Side-chain replacements in a minibinder against a C-type lectin domain protein

The target was a C-type lectin domain-containing protein from Cypriniformes, possibly one domain of a longer chain.

Target sequence: MAMLRGFLLLFIIFSMGNAGADLAKTCPVGWTNFGFRCYKFISQPANWITAERNCQSLGANLASVRNKLEKNFLLSLLPSSSTRSWVGAHDGVQDGQWMWSDGTAFLYTNWCPGEPNNSQTENCLEINFSPNRCWNNAPCSILKSSLCVKDLCSHPAPQLL

Starting binder, 63 residues: HMSIEEILQRMMNMLRPMYETLVKEMNENDDDDDDDDDDELEKMMMFIIKLQEILSTMLKQLQ

A model of the two together, with the target as the first chain:
């Protein structure tokens, strides 16, 4: 399929014709760019809600995962294949109804075989579980490292106070 | 008369909606059994990510 060539032509046309009002940004020091988002690994262990609040204090959320490329990228940020980390999914509002804290639709999944289990007591999502490096639901109170995400496209000025 | 920085910023702004469209297409194709279509979508997404990385690096050098 000549889809790649057509995509290149669309890119050239869009670059020449469309004007975005927002300035393109780079990720801050200490954050890693992948696609159009910035990510940061937080090694300090915290329970899920504390981890989410910490990401929010940095202008971010716990990371959402939208596809296999993002899943693999997040795993590459972890220091080892045994480092289990919080990401932004939970079903704490209604059991079995998973949501990303950043508002991303919960469509892509990478559950380990047999997960989610113990659904009424394990309402938060950890990645890098088991030898398959897949997803597990876990008690939200467990202290884990975490991953933050924020959009690369920023506000012109953070004058929210 | 656009500067090189403005040109790169406009290119970056154009790449984002292209990438987000592919993310949506990949999620809608999860119900298909044709893995070849998913591989082509992944290749295009990686191409856009690589272009974005190049443009971001050039912008960083100009700033």
């Amino acid at each position: 399929m000549a889809m790649l060539r057509g995509f290149l032509l669309l890119f050239i046309i869009f670059s020449m014709g469309n004007a975005g009002a927002d300035l393109a940004k780079t990720c801050p020091v200490g954050w890693t760019n992948f696609g159009f988002r910035c990510y940061k690994f937080i090694s300090q262990p915290a329970n899920w809600i504390t981890a989410e609040r910490n990401c929010q204090s940095l202008g971010a959320n716990l990371a959402s995962v939208r596809n296999k490329l993002e899943k693999n990228f997040l795993l590459s940020l972890l220091p080892s294949s045994s480092t289990r980390s919080w990401v932004g999914a939970h079903d704490g509002v209604q059991d079995g109804q998973w949501m990303w804290s950043d508002g991303t639709a919960f469509l892509y999944t990478n559950w380990c075989p047999g997960e989610p289990n113990n659904s009424q007591t394990e309402n938060c999502l950890e990645i890098n579980f088991s030898p398959n490096r897949c997803w597990n639901n876990a008690p939200c109170s467990i202290l884990k490292s975490s991953l933050c995400v924020k959009d690369l496209c920023s506000h012109p000025a953070p004058q929210l106070l | 008369h656009m500067s090189i920085e403005e040109i790169l910023q406009r290119m970056m702004n154009m790449l984002r909606p292209m990438y987000e469209t592919l993310v949506k297409e990949m999620n809608e194709n999860d119900d298909d059994d044709d893995d070849d279509d998913d591989d082509e979508l992944e290749k295009m997404m990686m191409f856009i990510i690589k272009l974005q990385e190049i443009l971001s690096t050039m912008l960083k050098q100009l700033q």

The site centred on the target's G35–F36 loop, flanked by D22–A24 and R66–L69, and two binder helices lay against it. All structures and binding effects described here were computed, not measured. Each design was built from and compared with the best so far, called the reference.

1. The replacements were L to W at position 15 and R to N at 16, in the first helix. Both old residues touched target F36, and R16 formed a salt bridge with target D151. The variant was predicted to be a far worse binder than the reference. No reliable pose emerged; crowding by tryptophan or loss of the charge may have contributed.

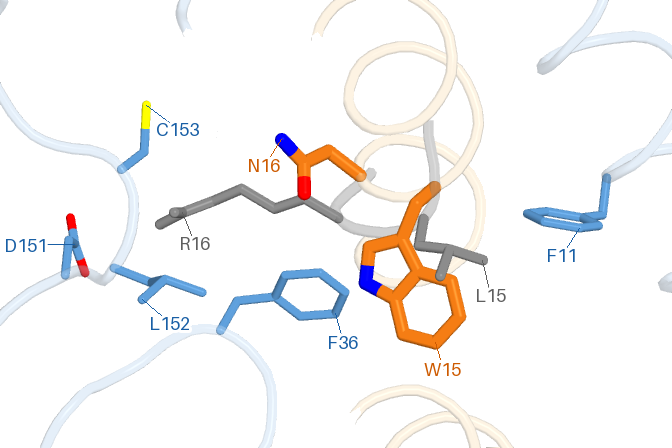
L to W at 15 and R to N at 16, overlaid on the reference pose near target F36 and D151, with old side chains gray, new ones orange and target residues blue. The close-ups each come from a single predicted structure, whose polar contacts are dashed; the discussion ignores those that don't recur across predictions.

2. Q became A at position 9 and M became Y at 18. Q9 had rested against target L23 and A24, M18 against target F7 and F11. The computed effect on binding was neutral, so the reference stayed. A9 kept target L23 and Y18 had no stable partner, losses perhaps offset by new contacts from binder Y19 and M26.

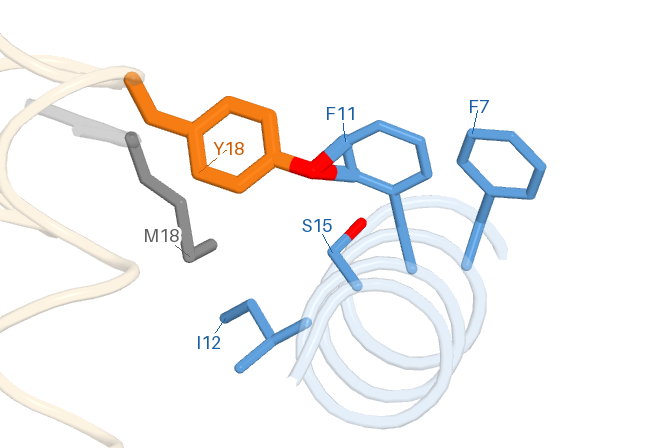
M to Y at 18, with target F7 and F11.

3. In the second helix, Q became E at position 52 and S became V at 56. Q52 had hydrogen-bonded to target N33 and the G35 backbone, while S56 grazed target T26. Predicted binding improved greatly, and this design became the reference. In a shifted pose, E52 kept those bonds and added one to the target's F36 backbone, which binder M12 now also approached by packing against F36. V56 made only light contact. A carboxylate accepting bonds from backbone amides could explain the gain, though neither replacement was tested alone.

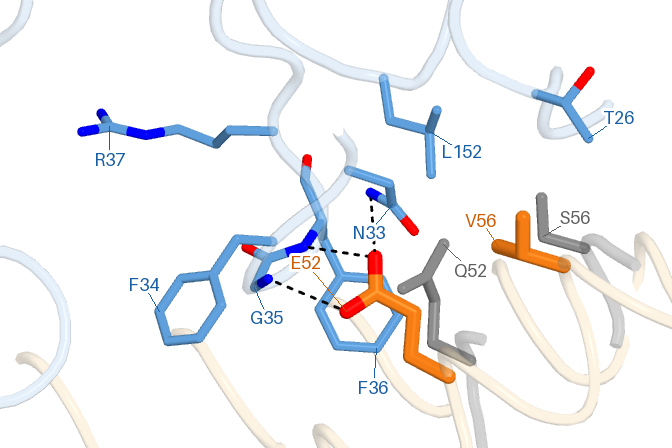
Q to E at 52 and S to V at 56, with target T26, N33, G35 and F36.

4. R became D at position 16 and E became R at 20, reversing the charges that had paired with target D151 and R66, respectively. This design was expected to bind far less tightly. The pose moved, with D16 against target F36 and C153 and R20 hydrogen-bonded to target H155. Both salt bridges vanished, and repulsion between like charges probably added to the cost.

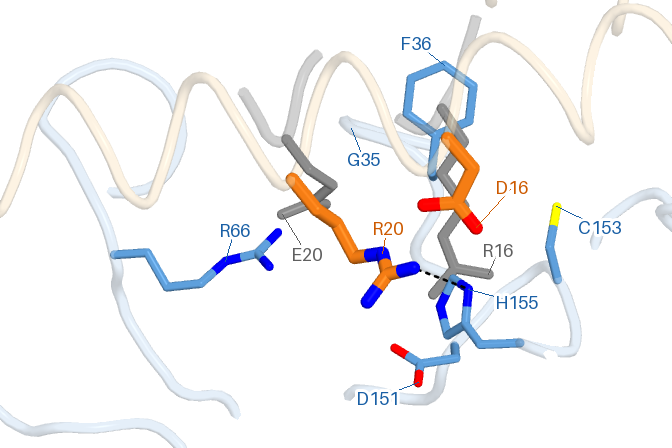
R to D at 16 and E to R at 20, with target F36, R66, D151 and H155.

5. Y became R at position 19 and E became A at 52. Both had lain against target G35 and F36, E52 also bonding to their backbone. The modelled binder held on far more loosely than the reference and had no dependable pose. Alanine cannot make glutamate's side-chain bonds, but the lost ring may also have mattered.

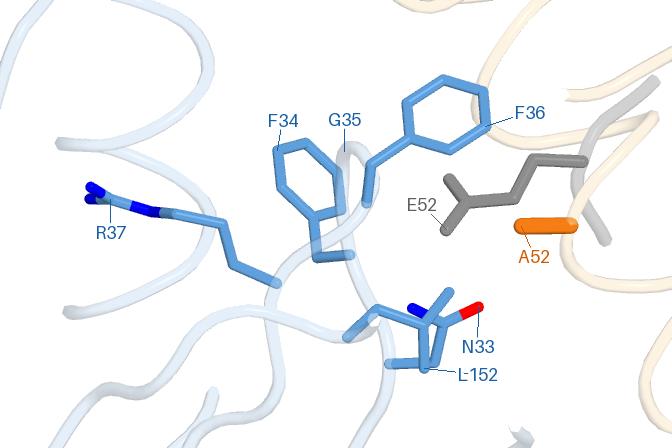
E to A at 52, overlaid on the reference pose near target N33, G35 and F36.

6. E became P at position 20 and V became I at 23. Both had contacted target R66, E20 through a salt bridge. Predicted affinity fell sharply. The pose shifted and P20 had no steady contact, although I23 stayed on target R66 and binder Y19 gained hydrogen bonds to target N67 and E70. Proline was the likelier cause, since it removes the charge and disrupts helices.

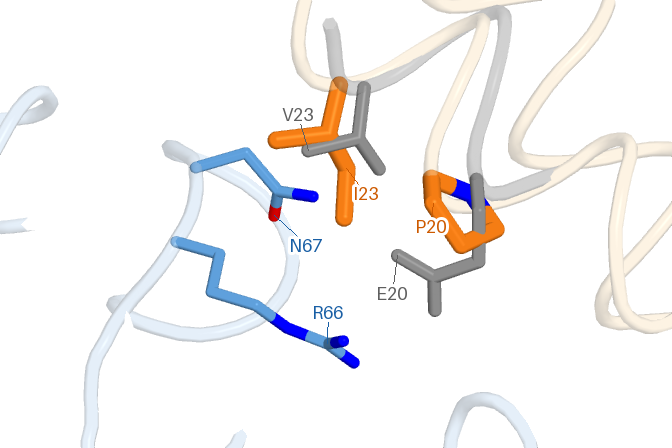
E to P at 20 and V to I at 23, with the reference overlaid on the new pose near target R66 and N67.

7. M became F at position 11 and Q became N at 63, the binder's last residue. M11 had touched target M16, and Q63 had brushed target T26. The variant was predicted to bind about as well as the reference, which was retained. F11 met target I12 instead and N63 had no lasting contact, suggesting that neither original contact contributed much.

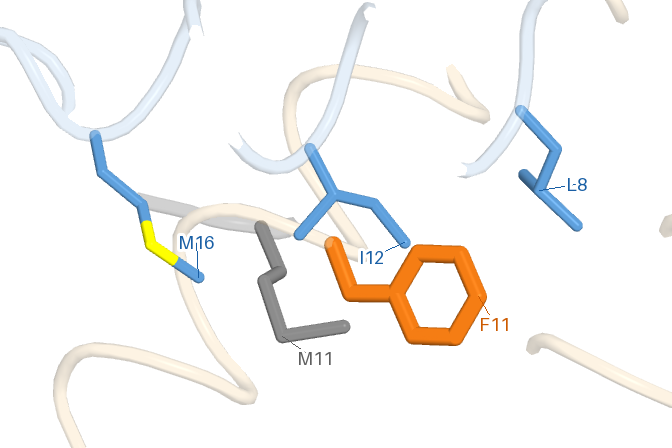
M to F at 11, with target I12 and M16.

8. N became R at position 27 and E became Y at 52. N27 had touched target L107, and E52 had bonded to target N33, G35 and F36. The computed effect was strongly unfavorable. R27 kept its partner, while Y52 lay against target F36 and L152 in an altered pose. Packing by the ring apparently could not replace the lost hydrogen bonds.

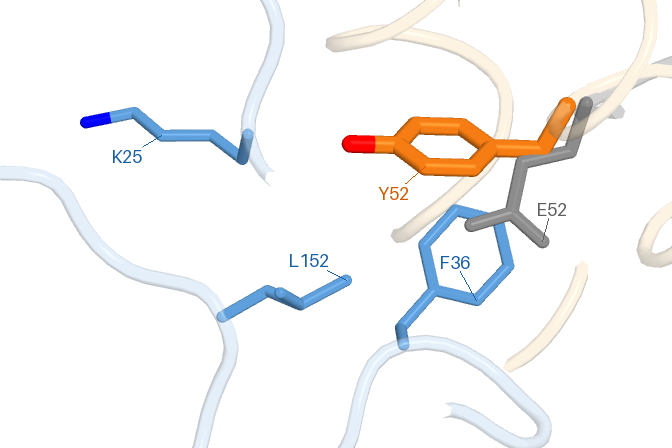
E to Y at 52, with the reference overlaid on the new pose near target F36 and L152.

9. R became K at position 16 and V became I at 23. R16 had engaged target F36 and D151, and V23 target R66. Predicted binding improved, making this the new reference. Both positions kept their partners, and binder Y19 gained hydrogen bonds to target N67 and E70. Those bonds had also accompanied I23 in design 6, so the larger side chain may have helped seat the tyrosine, though lysine's share remained unknown.

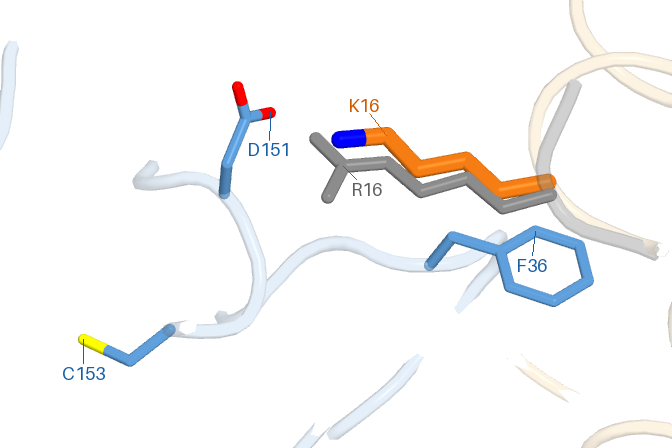
R to K at 16, with target F36 and D151.

10. R became Q at position 10 and K became R at 16. R10 had touched target A19, and K16 target F36 and D151. Binding was expected to be about as tight as before, and the reference stood. Q10 skimmed target G20, while R16 lay on target F36 and C153 without the salt bridge, which therefore seemed dispensable.

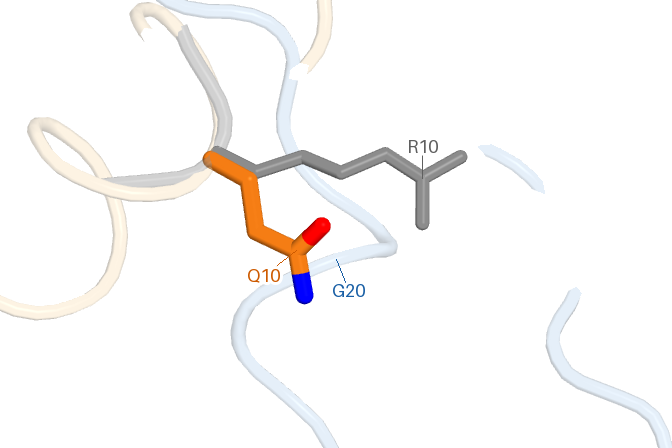
R to Q at 10, with the reference overlaid on the new pose near target G20.

11. K became R at position 16 and M became R at 45. K16 had contacted target F36 and D151; M45, in the second helix, had lightly touched target N67 and L69. The predicted hold was far looser than the reference's, with no trustworthy pose. Because design 10 tolerated R16, suspicion fell on R45, which may have brought positive charge too near target R66 and K68.

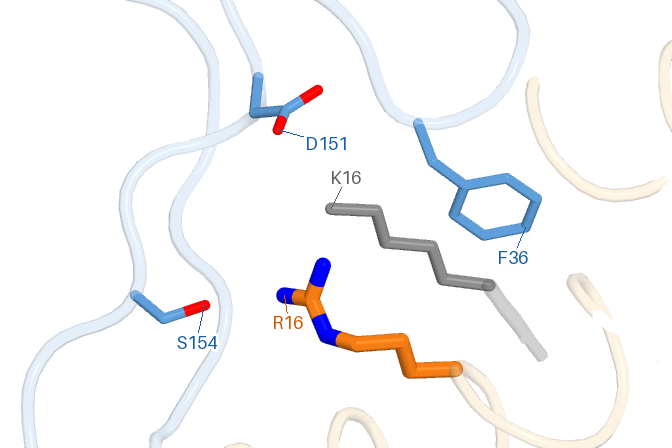
K to R at 16, overlaid on the reference pose near target F36 and D151.

12. Y became V at position 19 and N became D at 27. Y19 had spanned target G35, F36, N67 and E70, while N27 touched target L107 and bonded to the R66 backbone. Computed affinity dropped steeply, and the binder could not be placed with confidence. Valine lacks tyrosine's reach and hydroxyl, a plausible cause that could not be separated from the new charge at 27.

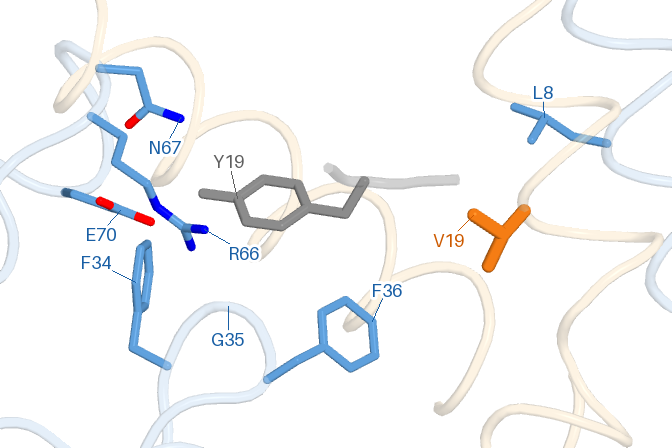
Y to V at 19, overlaid on the reference pose near target F36, N67 and E70.

13. Y became N at position 19 and E became Y at 20. Y19 had linked the target's G35–F36 loop to N67 and E70, and E20 had paired with target R66. The variant was predicted to be a much poorer binder. Its pose was uncertain, but an aromatic ring one position along seemed no substitute for Y19 and the salt bridge.

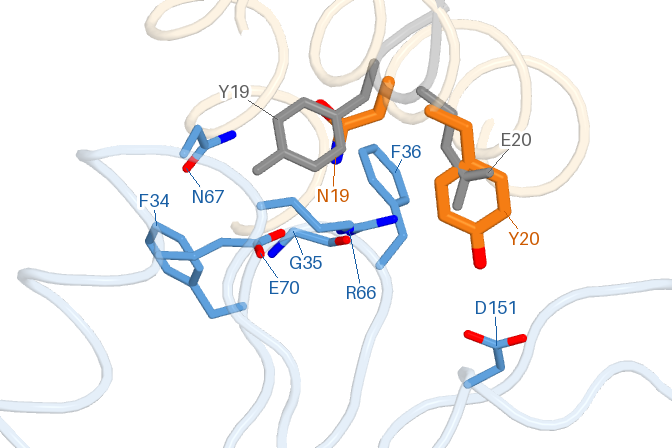
Y to N at 19 and E to Y at 20, overlaid on the reference pose near target F36, R66 and E70.

14. M became D at position 44 and E became F at 52. M44 had rested on target L4, R5 and L8, and E52 had bonded to target N33, G35 and F36. The prediction was strongly unfavorable. D44 made only glancing contacts, and F52 touched target G35, F36 and L152 without hydrogen bonds. Either loss could have been responsible.

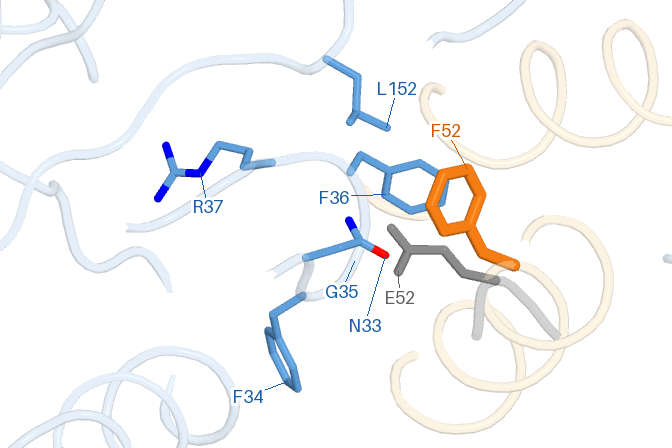
E to F at 52, with target N33, G35, F36 and L152.

15. M became R at position 12 and E became Q at 40. M12 had touched target F36, and E40 had formed a salt bridge with target R5. Predicted binding was essentially unchanged, and the reference was kept. Q40 had no stable partner, but R12 bonded to the backbone of target A24 and K25, possibly balancing the losses.

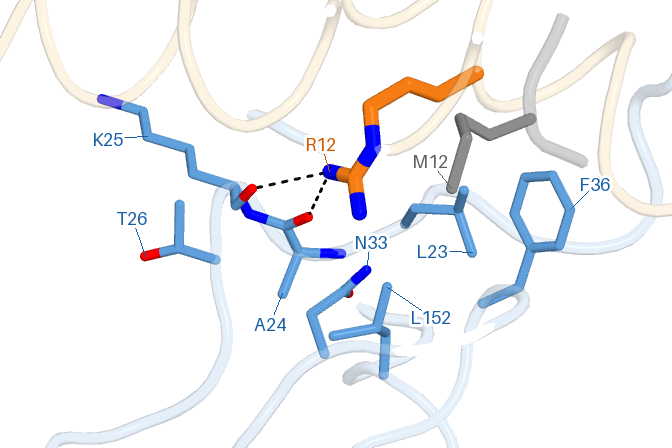
M to R at 12, with target A24, K25 and F36.

16. M became F at position 14 and V became Q at 56. M14 had touched target S15, while V56 scarcely reached target T26 and N33. This design was expected to bind more tightly and became the reference. The pose shifted, and binder K16 lost its salt bridge. Q56 bonded to the target's K25 backbone and packed against T26 and N33, whereas F14 had no steady contact. The longer, polar glutamine was the likelier contributor, although it was not tested alone.

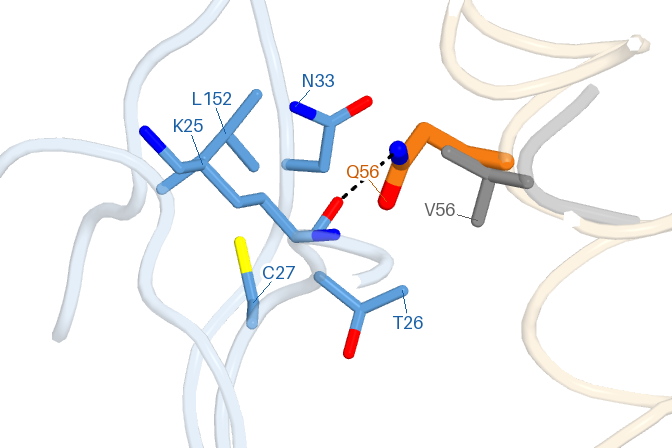
V to Q at 56, with target K25, T26 and N33.

Design 16 was the best overall, with predicted binding far better than at the start. It carried E52 from design 3, K16 and I23 from design 9, and its own F14 and Q56.

Final sequence: HMSIEEILQRMMNFLKPMYETLIKEMNENDDDDDDDDDDELEKMMMFIIKLEEILQTMLKQLQ

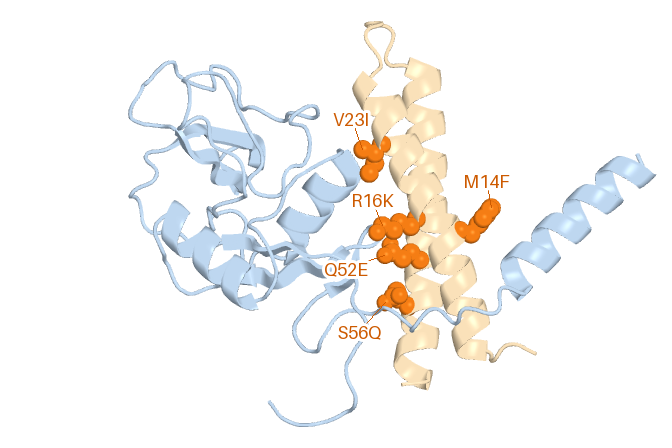
The final complex, with the target pale blue, the binder pale orange and side chains that differ from the start as orange spheres.

The predictions favored a binder that surrounded target F36 with M12, L15, K16, Y19 and I48 and added well-placed hydrogen bonds. The strongest preferences appeared to be glutamate at 52, facing target N33 and the G35–F36 backbone, and tyrosine at 19, reaching target N67 and E70. Also favored were a long, positive side chain at 16, isoleucine at 23 against target R66, and glutamine at 56 beside the target's K25 backbone.

The predictions disfavored alanine or aromatics at 52, loss of the tyrosine at 19, reversed charges at 16 and 20, proline within the first helix, and probably arginine at 45. Because replacements always came in pairs, each single-position preference remains an inference.